To hold on to this PqqD family protein from Actinomycetes, a binder has to solve a mixed chemical problem. The site offers a strand edge whose backbone can take hydrogen bonds, greasy patches between helices, and charged side chains that are costly to bury without a partner.

The target's sequence is: MVTINDNMILIRGLDVTARLAETVAELSDRAAGGVLLETLTGRYVLDSDARMAWLLIDGRRSLGQLLDGVAETSGLPLEQIRQSTYQLCERLLELGLVEVATAADVDAITSR

The starting design, a 66-residue minibinder, is: QEYEDEFFKSPFGQMYLIVEDKTSIKDIIEEYKEKKPNGIYILVPLTEKDKKILKENGVPFYNYKQ

Co-folded model of the target and the binder:
Amino acid sequence: MVTINDNMILIRGLDVTARLAETVAELSDRAAGGVLLETLTGRYVLDSDARMAWLLIDGRRSLGQLLDGVAETSGLPLEQIRQSTYQLCERLLELGLVEVATAADVDAITSR
Amino acid sequence: QEYEDEFFKSPFGQMYLIVEDKTSIKDIIEEYKEKKPNGIYILVPLTEKDKKILKENGVPFYNYKQ
Repeated sequence: MVTINDNMILIRGLDVTARLAETVAELSDRAAGGVLLETLTGRYVLDSDARMAWLLIDGRRSLGQLLDGVAETSGLPLEQIRQSTYQLCERLLELGLVEVATAADVDAITSR
Repeated sequence: QEYEDEFFKSPFGQMYLIVEDKTSIKDIIEEYKEKKPNGIYILVPLTEKDKKILKENGVPFYNYKQ
């Protein structure tokens, strides 16, 4: 189990390929607007709600700021989405689809 | 019926594993236990026996285009 907190910054995994909707569109209305993630270890679909969180995992914001972004984009109260978004991020970390950014990663992303 | 829809009514943000290849039900159950997705999109035809086995093992799934 991976424990995360609001101060952590997540980045997408290096070997993860993301594409919209090709196989996802075939699967159901539930997968509409989702993203297909392909890795060496498997293929995963994030639904449209999870895709919102995935797009915010860009190394430029803390998890707390990510939660604010998800609440704003979805129009749902933070307290309604907080635990589910945390659980999603923990699963993404456990599967290697995202990583916790190091200080060097952050410096590289925000470097001038 | 294209889906087992009840398994996808849950909290915000779902992640699913895709099974596209011919594989045994035992292998699907093992992968579910290992990877712990919210559910599995199964893109190969399943028999009613196969579906029963998945349900008995608590594996949430969609079986698309039977």

At the outset, binder Gln14, Tyr16 and Ile18 make backbone hydrogen bonds with target Asp47, Val45 and Arg43, laying one strand alongside another. Binder Phe12 sits among target Asp49, Val70, Ser74, Leu76 and Ile81, while a second group of binder side chains covers the target's Leu27, Ser28 and Arg30. Every structure and every effect on binding here comes from computation, with no experiment behind it. Each mutant is a set of swaps in the binder, built on the running best and compared with it.

Met15Phe + Asn38Tyr + Tyr41Trp leaves predicted binding essentially unchanged. On the binder's first strand, Phe15 touches the same target residues as methionine did: Tyr44, Leu46, Arg91 and Leu95. Tyr38 gives up a hydrogen bond to target Arg91, and Trp41 trades one to target Ser28 for contact with Ala31. Larger rings bring no net gain, and the starting design remains the running best.

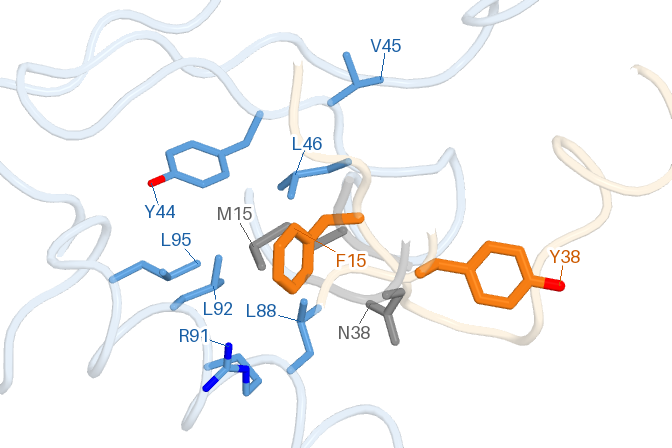
Met15Phe and Asn38Tyr near target Tyr44, Leu46, Arg91 and Leu95, with old side chains in gray, new ones in orange and target residues in blue. Here and below, any dashes link polar atoms that lie close in one sampled model; a bond that most other predictions lack is treated as absent in the text.

With Pro11Leu + Phe12Pro + Lys35Ile, predicted binding is sharply reduced, and no reliable complex emerges. Proline cannot fill the space of the Phe12 ring, and isoleucine cannot repeat Lys35's hydrogen bond to the backbone of target Thr41. Either loss could matter, as could reshaping the binder's loop by moving its proline.

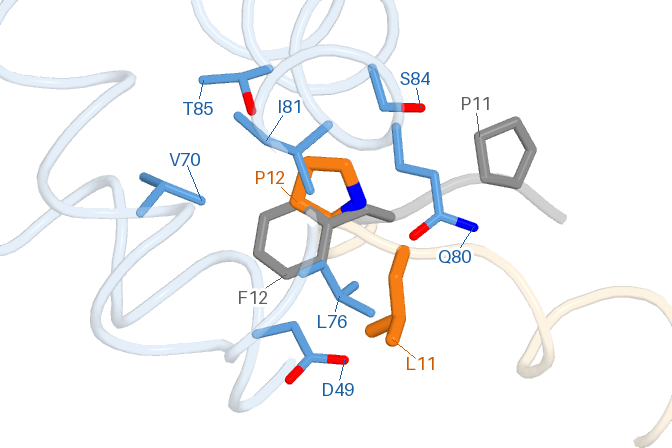
Phe12Pro and Pro11Leu, with target Asp49, Val70, Leu76, Ile81 and Ser84.

Met15Arg + Leu17Ala + Leu43Tyr also reduces predicted binding greatly, leaving the binder's placement uncertain. Arginine brings a positive charge to a position facing the target's Leu46, Leu95 and positively charged Arg91, a plausible mismatch. The mutant also trims the leucine resting against target Tyr44 and enlarges the one against target Leu27.

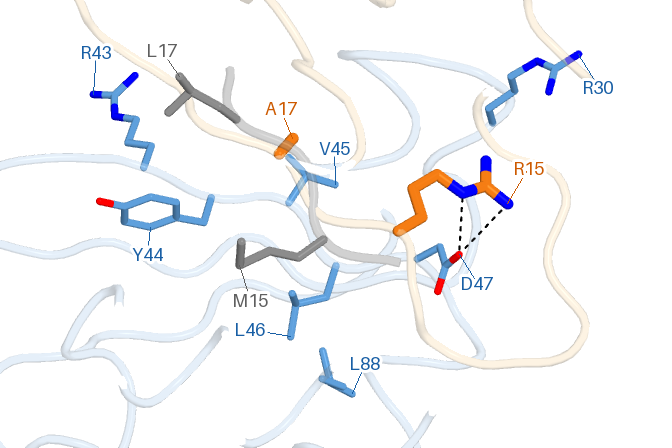
Met15Arg and Leu17Ala beside target Arg43, Tyr44, Leu46 and Leu88.

For Met15Lys + Leu17Ala + Leu43Met, predicted binding is again much reduced, with no trustworthy arrangement of the chains. A gentler swap at binder position 43 is no rescue. Suspicion falls on the charge at 15 and the alanine at 17, but these mutants cannot separate the two.

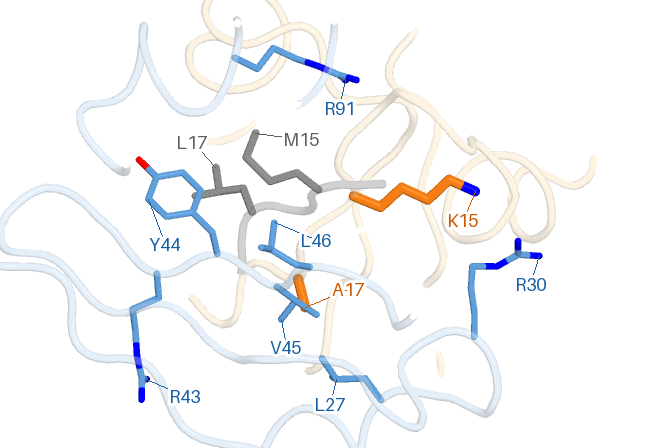
Met15Lys and Leu17Ala laid onto the earlier design's pose, with target Tyr44, Leu46 and Arg91.

Tyr3Glu leaves predicted binding about where it was. The tyrosine, near the binder's N-terminus, lay against target Leu27 and Ser28 and hydrogen-bonded to the Leu27 backbone. Glutamate makes no lasting contact, so those interactions appear dispensable. The swap is not kept.

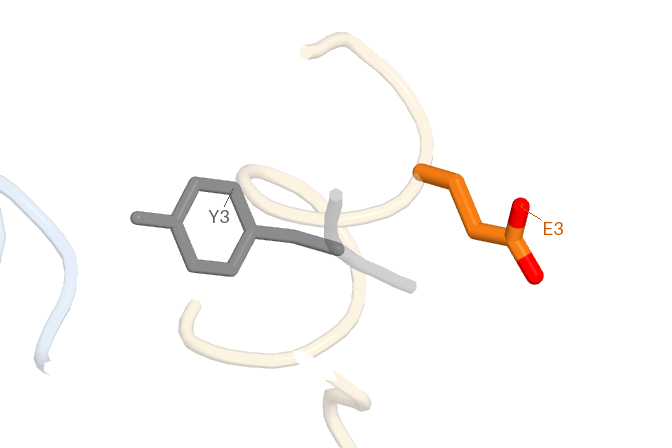
Tyr3Glu, with the old binder laid onto the new pose and no target residue close enough to draw.

Tyr3Lys + Lys9Tyr + Ile18Phe brings a large reduction in predicted binding, and the model cannot dock it convincingly. Binder Tyr3 has just proved expendable, and Lys9 had no stable target contact. That makes Ile18Phe a suspect, though an unproven one: a rigid ring may fit poorly where isoleucine nestled against target Arg43 and Val45.

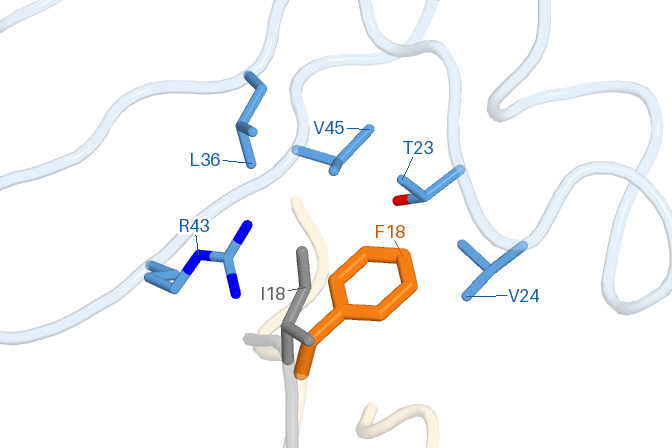
Ile18Phe among target Val24, Leu36, Arg43 and Val45.

Met15Leu improves predicted binding and becomes the running best. Methionine reached target Tyr44, Leu46, Arg91 and Leu95, whereas leucine concentrates on Leu46 and Leu95. The gain belongs to this one swap, even though its reach is shorter. A compact, branched side chain probably fits these leucines well and gives up less flexibility on binding.

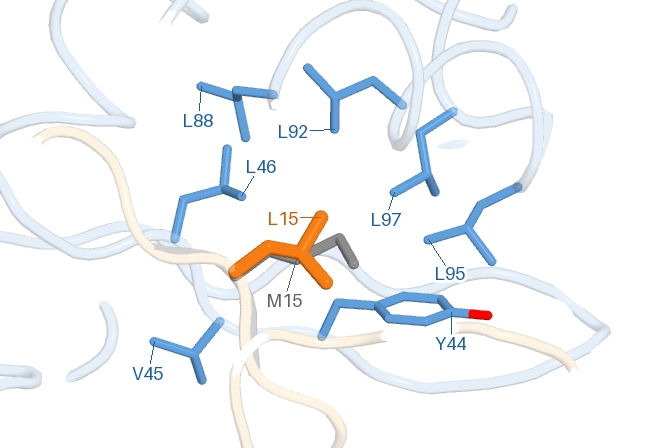
Met15Leu with target Tyr44, Leu46, Leu88, Leu92 and Leu95.

Predicted binding is heavily reduced by Phe12His + Tyr16Gln + Ile18Thr, which yields no dependable model of the complex. Each swap makes a side chain more polar. Phe12 had filled the target pocket around Val70, Leu76 and Ile81, and Ile18 had touched target Val24, Arg43 and Val45. Losing greasy surface at both ends of the paired strand is a likely cause.

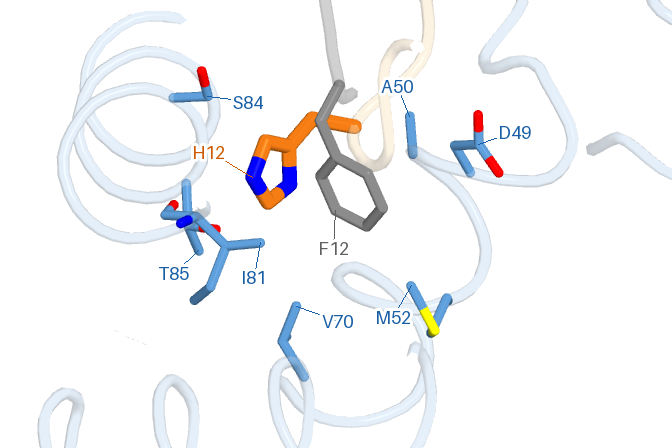
Phe12His near target Asp49, Val70, Ile81 and Ser84.

Lys9Tyr + Gln14Phe + Tyr16Leu reduces predicted binding by a wide margin. Yet the backbone hydrogen bonds to target Asp47 and Val45 survive, Phe14 adds contact with target Arg30, and Tyr9 stays clear of the interface. The contacts do not explain this loss.

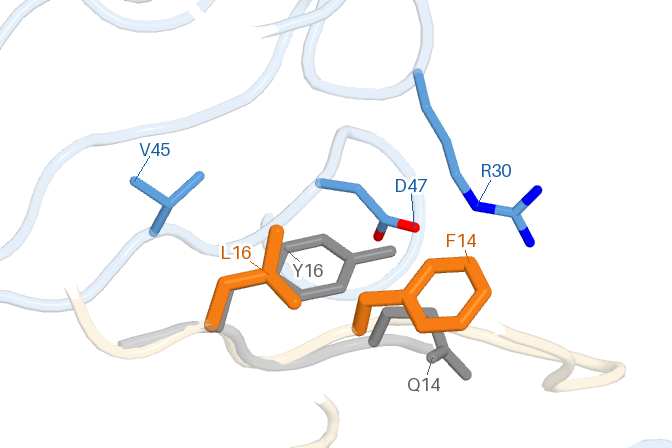
Gln14Phe and Tyr16Leu beside target Arg30, Val45 and Asp47.

With Gly13Ala + Gln14Asn + Tyr41Phe, predicted binding is improved, and all three swaps enter the running best. In the binder's loop, Gly13 only grazed the target, while alanine's methyl group settles against target Asp49 and Ala50. Asn14 keeps the backbone bonds to target Asp47 and adds a side-chain hydrogen bond. On the second strand, Phe41 loses the hydrogen bond to target Ser28 but picks up Leu27. Any of these could contribute.

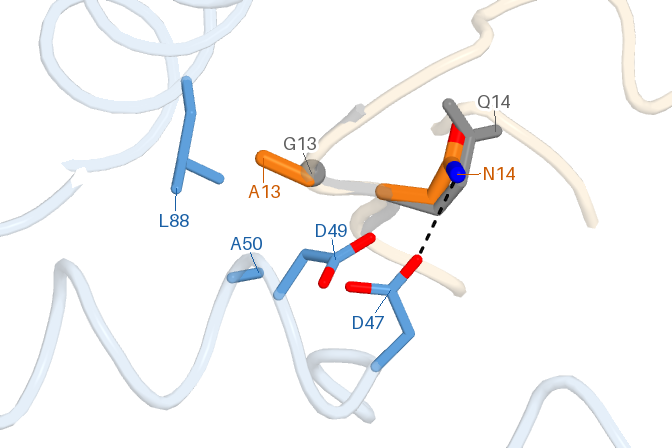
Gln14Asn and Gly13Ala with target Asp47, Asp49, Ala50 and Leu88.

Leu15Pro + Tyr16Gly + Phe41Tyr leaves predicted binding severely reduced. The binder shifts: Pro15 lacks leucine's contacts with target Leu46 and Leu88, Gly16 retains only the backbone bond to target Val45, and Phe12 slips away from target Ser74 and Leu76. The restored Tyr41 lies against target Ser28, Ala31 and Val45. Proline and glycine are both poor strand formers, so together they may undermine the segment that aligns the binder.

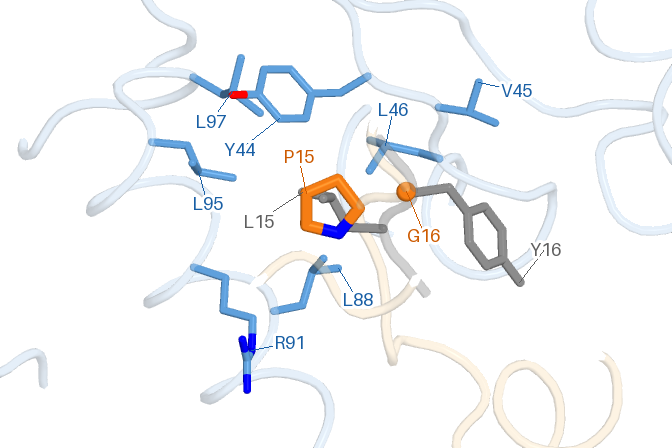
Leu15Pro and Tyr16Gly near target Tyr44, Val45, Leu46 and Leu95.

Glu20Asp + Lys36Arg + Lys49Glu makes no real difference to predicted binding and is set aside. Asp20 preserves the salt bridge to target Arg43, and binder position 49 stays out of contact. Arg36 gains a salt bridge to target Glu94, but loses a backbone hydrogen bond to target Arg91 and sits close to its like charge. These effects may cancel.

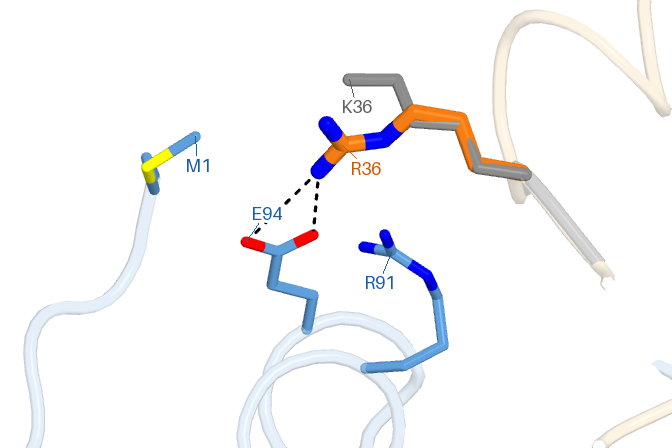
Lys36Arg with target Arg91 and Glu94.

Predicted binding is effectively unchanged by Leu17Phe + Tyr62Asp + Tyr64Glu, so the running best stands. Phe17 leans on target Tyr44 just as leucine did. Asp62 replaces a ring's contact with a hydrogen bond to target Ser28 and a salt bridge to Arg30, while Glu64 only brushes target Leu27. The new polar bonds may merely repay the lost nonpolar contact and the cost of shedding water.

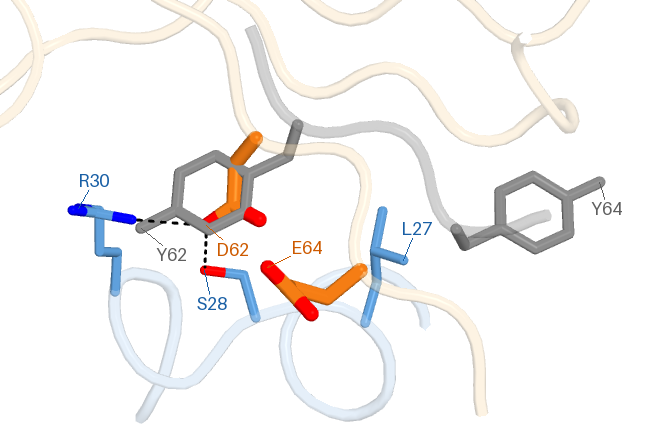
Tyr62Asp and Tyr64Glu beside target Leu27, Ser28 and Arg30.

Glu20Asp on its own leaves predicted binding level and is not adopted. The shorter acid still forms the salt bridge to target Arg43, though it loses glutamate's nonpolar contact with it. Either length seems to serve in this binder loop.

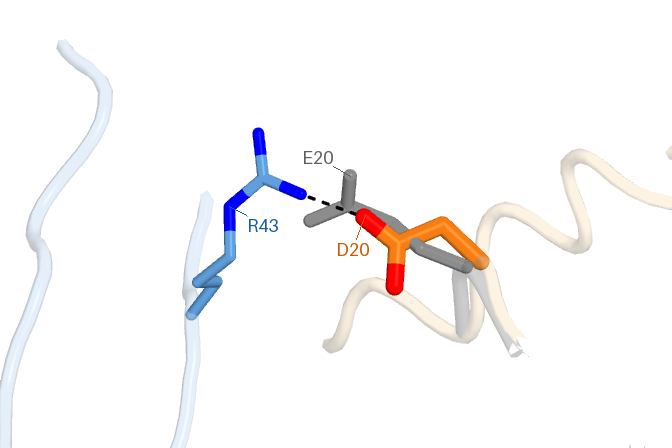
Glu20Asp and target Arg43.

Leu17Met likewise leaves predicted binding unchanged, and leucine stays. Methionine rests against target Tyr44, as leucine and phenylalanine do. This strand position appears to accept sizeable nonpolar side chains of quite different shapes.

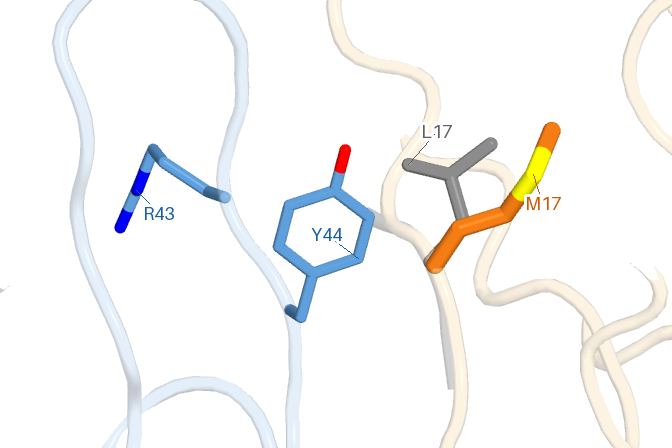
Leu17Met next to target Arg43 and Tyr44.

Under Phe12Leu + Asn14Asp + Tyr16Lys, predicted binding is steeply reduced, and the binder finds no convincing position. Leucine is greasy but smaller than the ring it replaces. Asp14 puts a negative charge where asparagine hydrogen-bonded to target Asp47, and Lys16 replaces a ring that covered target Val45, not far from target Arg30. Poor filling and charge repulsion are both reasonable explanations.

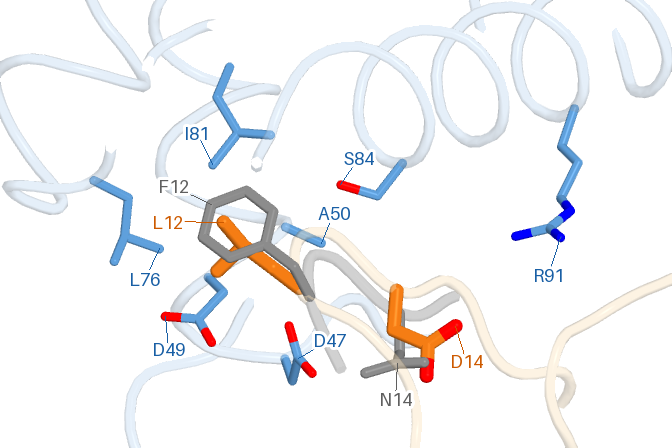
Phe12Leu and Asn14Asp with target Asp47, Asp49, Leu76 and Ile81.

Phe12Gln + Glu20Leu + Lys35Glu reduces predicted binding. Gln12 still reaches target Asp49 and Ile81 but loses Val70, Ser74, Leu76 and Ser84. Leu20 touches target Arg43 without a salt bridge, and Glu35, on the binder's first helix, lacks lysine's hydrogen bond to target Tyr44. Each swap removes something, so the cost cannot be pinned on one.

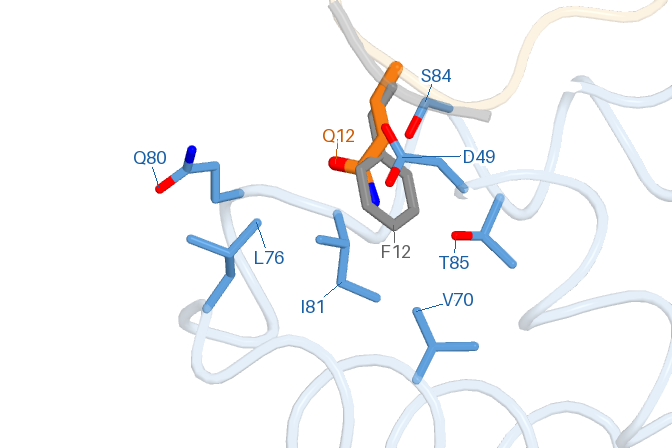
Phe12Gln among target Asp49, Val70, Leu76, Ile81 and Ser84.

For Phe12Asp + Leu15Tyr + Phe41Ile, predicted binding is drastically reduced, with no credible bound structure. Asp12 would put a charge into a largely greasy pocket next to target Asp49. Tyr15 would bring a hydroxyl toward the target's leucines, and Ile41 removes the ring that met target Val24, Leu27 and Ser28. The first two look chemically awkward, but neither is isolated.

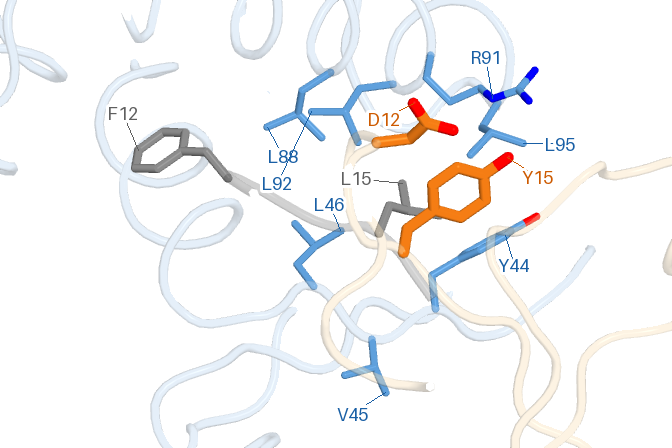
Leu15Tyr and Phe12Asp, with target Tyr44, Leu46, Leu88, Leu92 and Leu95.

Glu20Asp + Lys36Arg + Phe41Leu improves predicted binding and takes over as the running best. Asp20 and Arg36 form salt bridges with target Arg43 and Glu94, this time without Arg36 crowding target Arg91. Leu41 leaves target Val24, Leu27 and Ser28 for Arg30 and Val45, and binder Ser10 gains a hydrogen bond to Arg30. The two charged swaps appeared earlier without benefit, which makes Leu41 interesting, but it is never tried alone and the gain may need the combination.

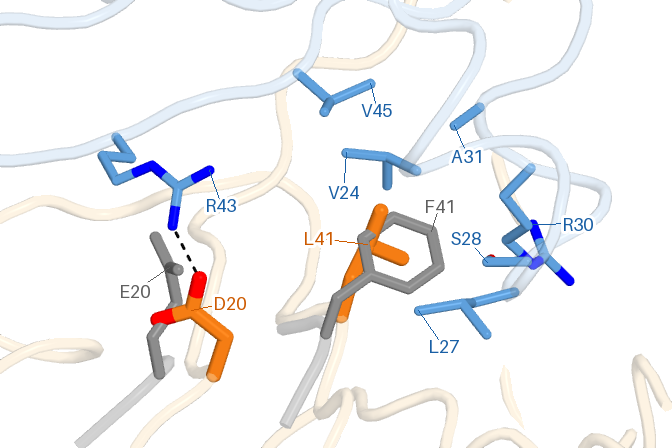
Phe41Leu and Glu20Asp with target Val24, Leu27, Arg30, Arg43 and Val45.

That mutant is the best design overall, with a confidently modelled interface and predicted binding far better than at the start. It carries Gly13Ala + Gln14Asn + Met15Leu + Glu20Asp + Lys36Arg + Tyr41Leu.

Its sequence is: QEYEDEFFKSPFANLYLIVDDKTSIKDIIEEYKEKRPNGILILVPLTEKDKKILKENGVPFYNYKQ

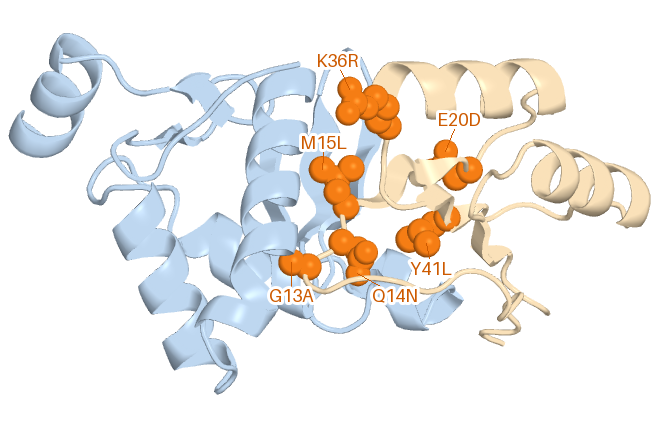
The whole final complex, with the target in pale blue, the binder in pale orange and the side chains that differ from the start as orange spheres.

For this target, the predictions favor a binder strand that pairs with the backbone from Arg43 to Asp47, with nonpolar anchors around it. Binder position 15 gives the cleanest lesson: leucine beats methionine, and in the final design it meets target Leu46, Leu88, Leu92 and Leu95. Phe12, in the target pocket lined by Val70, Leu76 and Ile81, looks worth keeping, as do Tyr16 and Ile18 over target Val45. Every mutant that replaces one of these three fares worse, although always with other swaps present.

Around that core, the favored binder has a small alanine at 13, asparagine at 14 to hydrogen-bond with target Asp47, a sizeable nonpolar residue at 17 against target Tyr44, and leucine at 41. At the edges, an acid at 20 pairs with target Arg43, Lys35 bonds to target Thr41 and Tyr44, and Arg36 pairs with target Glu94. The binder's tyrosines at 3, 62 and 64 appear negotiable.

The predictions argue against charges at binder positions 12 and 15, an acid at 14 facing target Asp47, and proline or glycine in the paired strand, though these warnings all come from combined swaps. Nor do they reward bulk or an extra salt bridge for its own sake: the designs they prefer keep the strand pairing and fit modest side chains closely around it.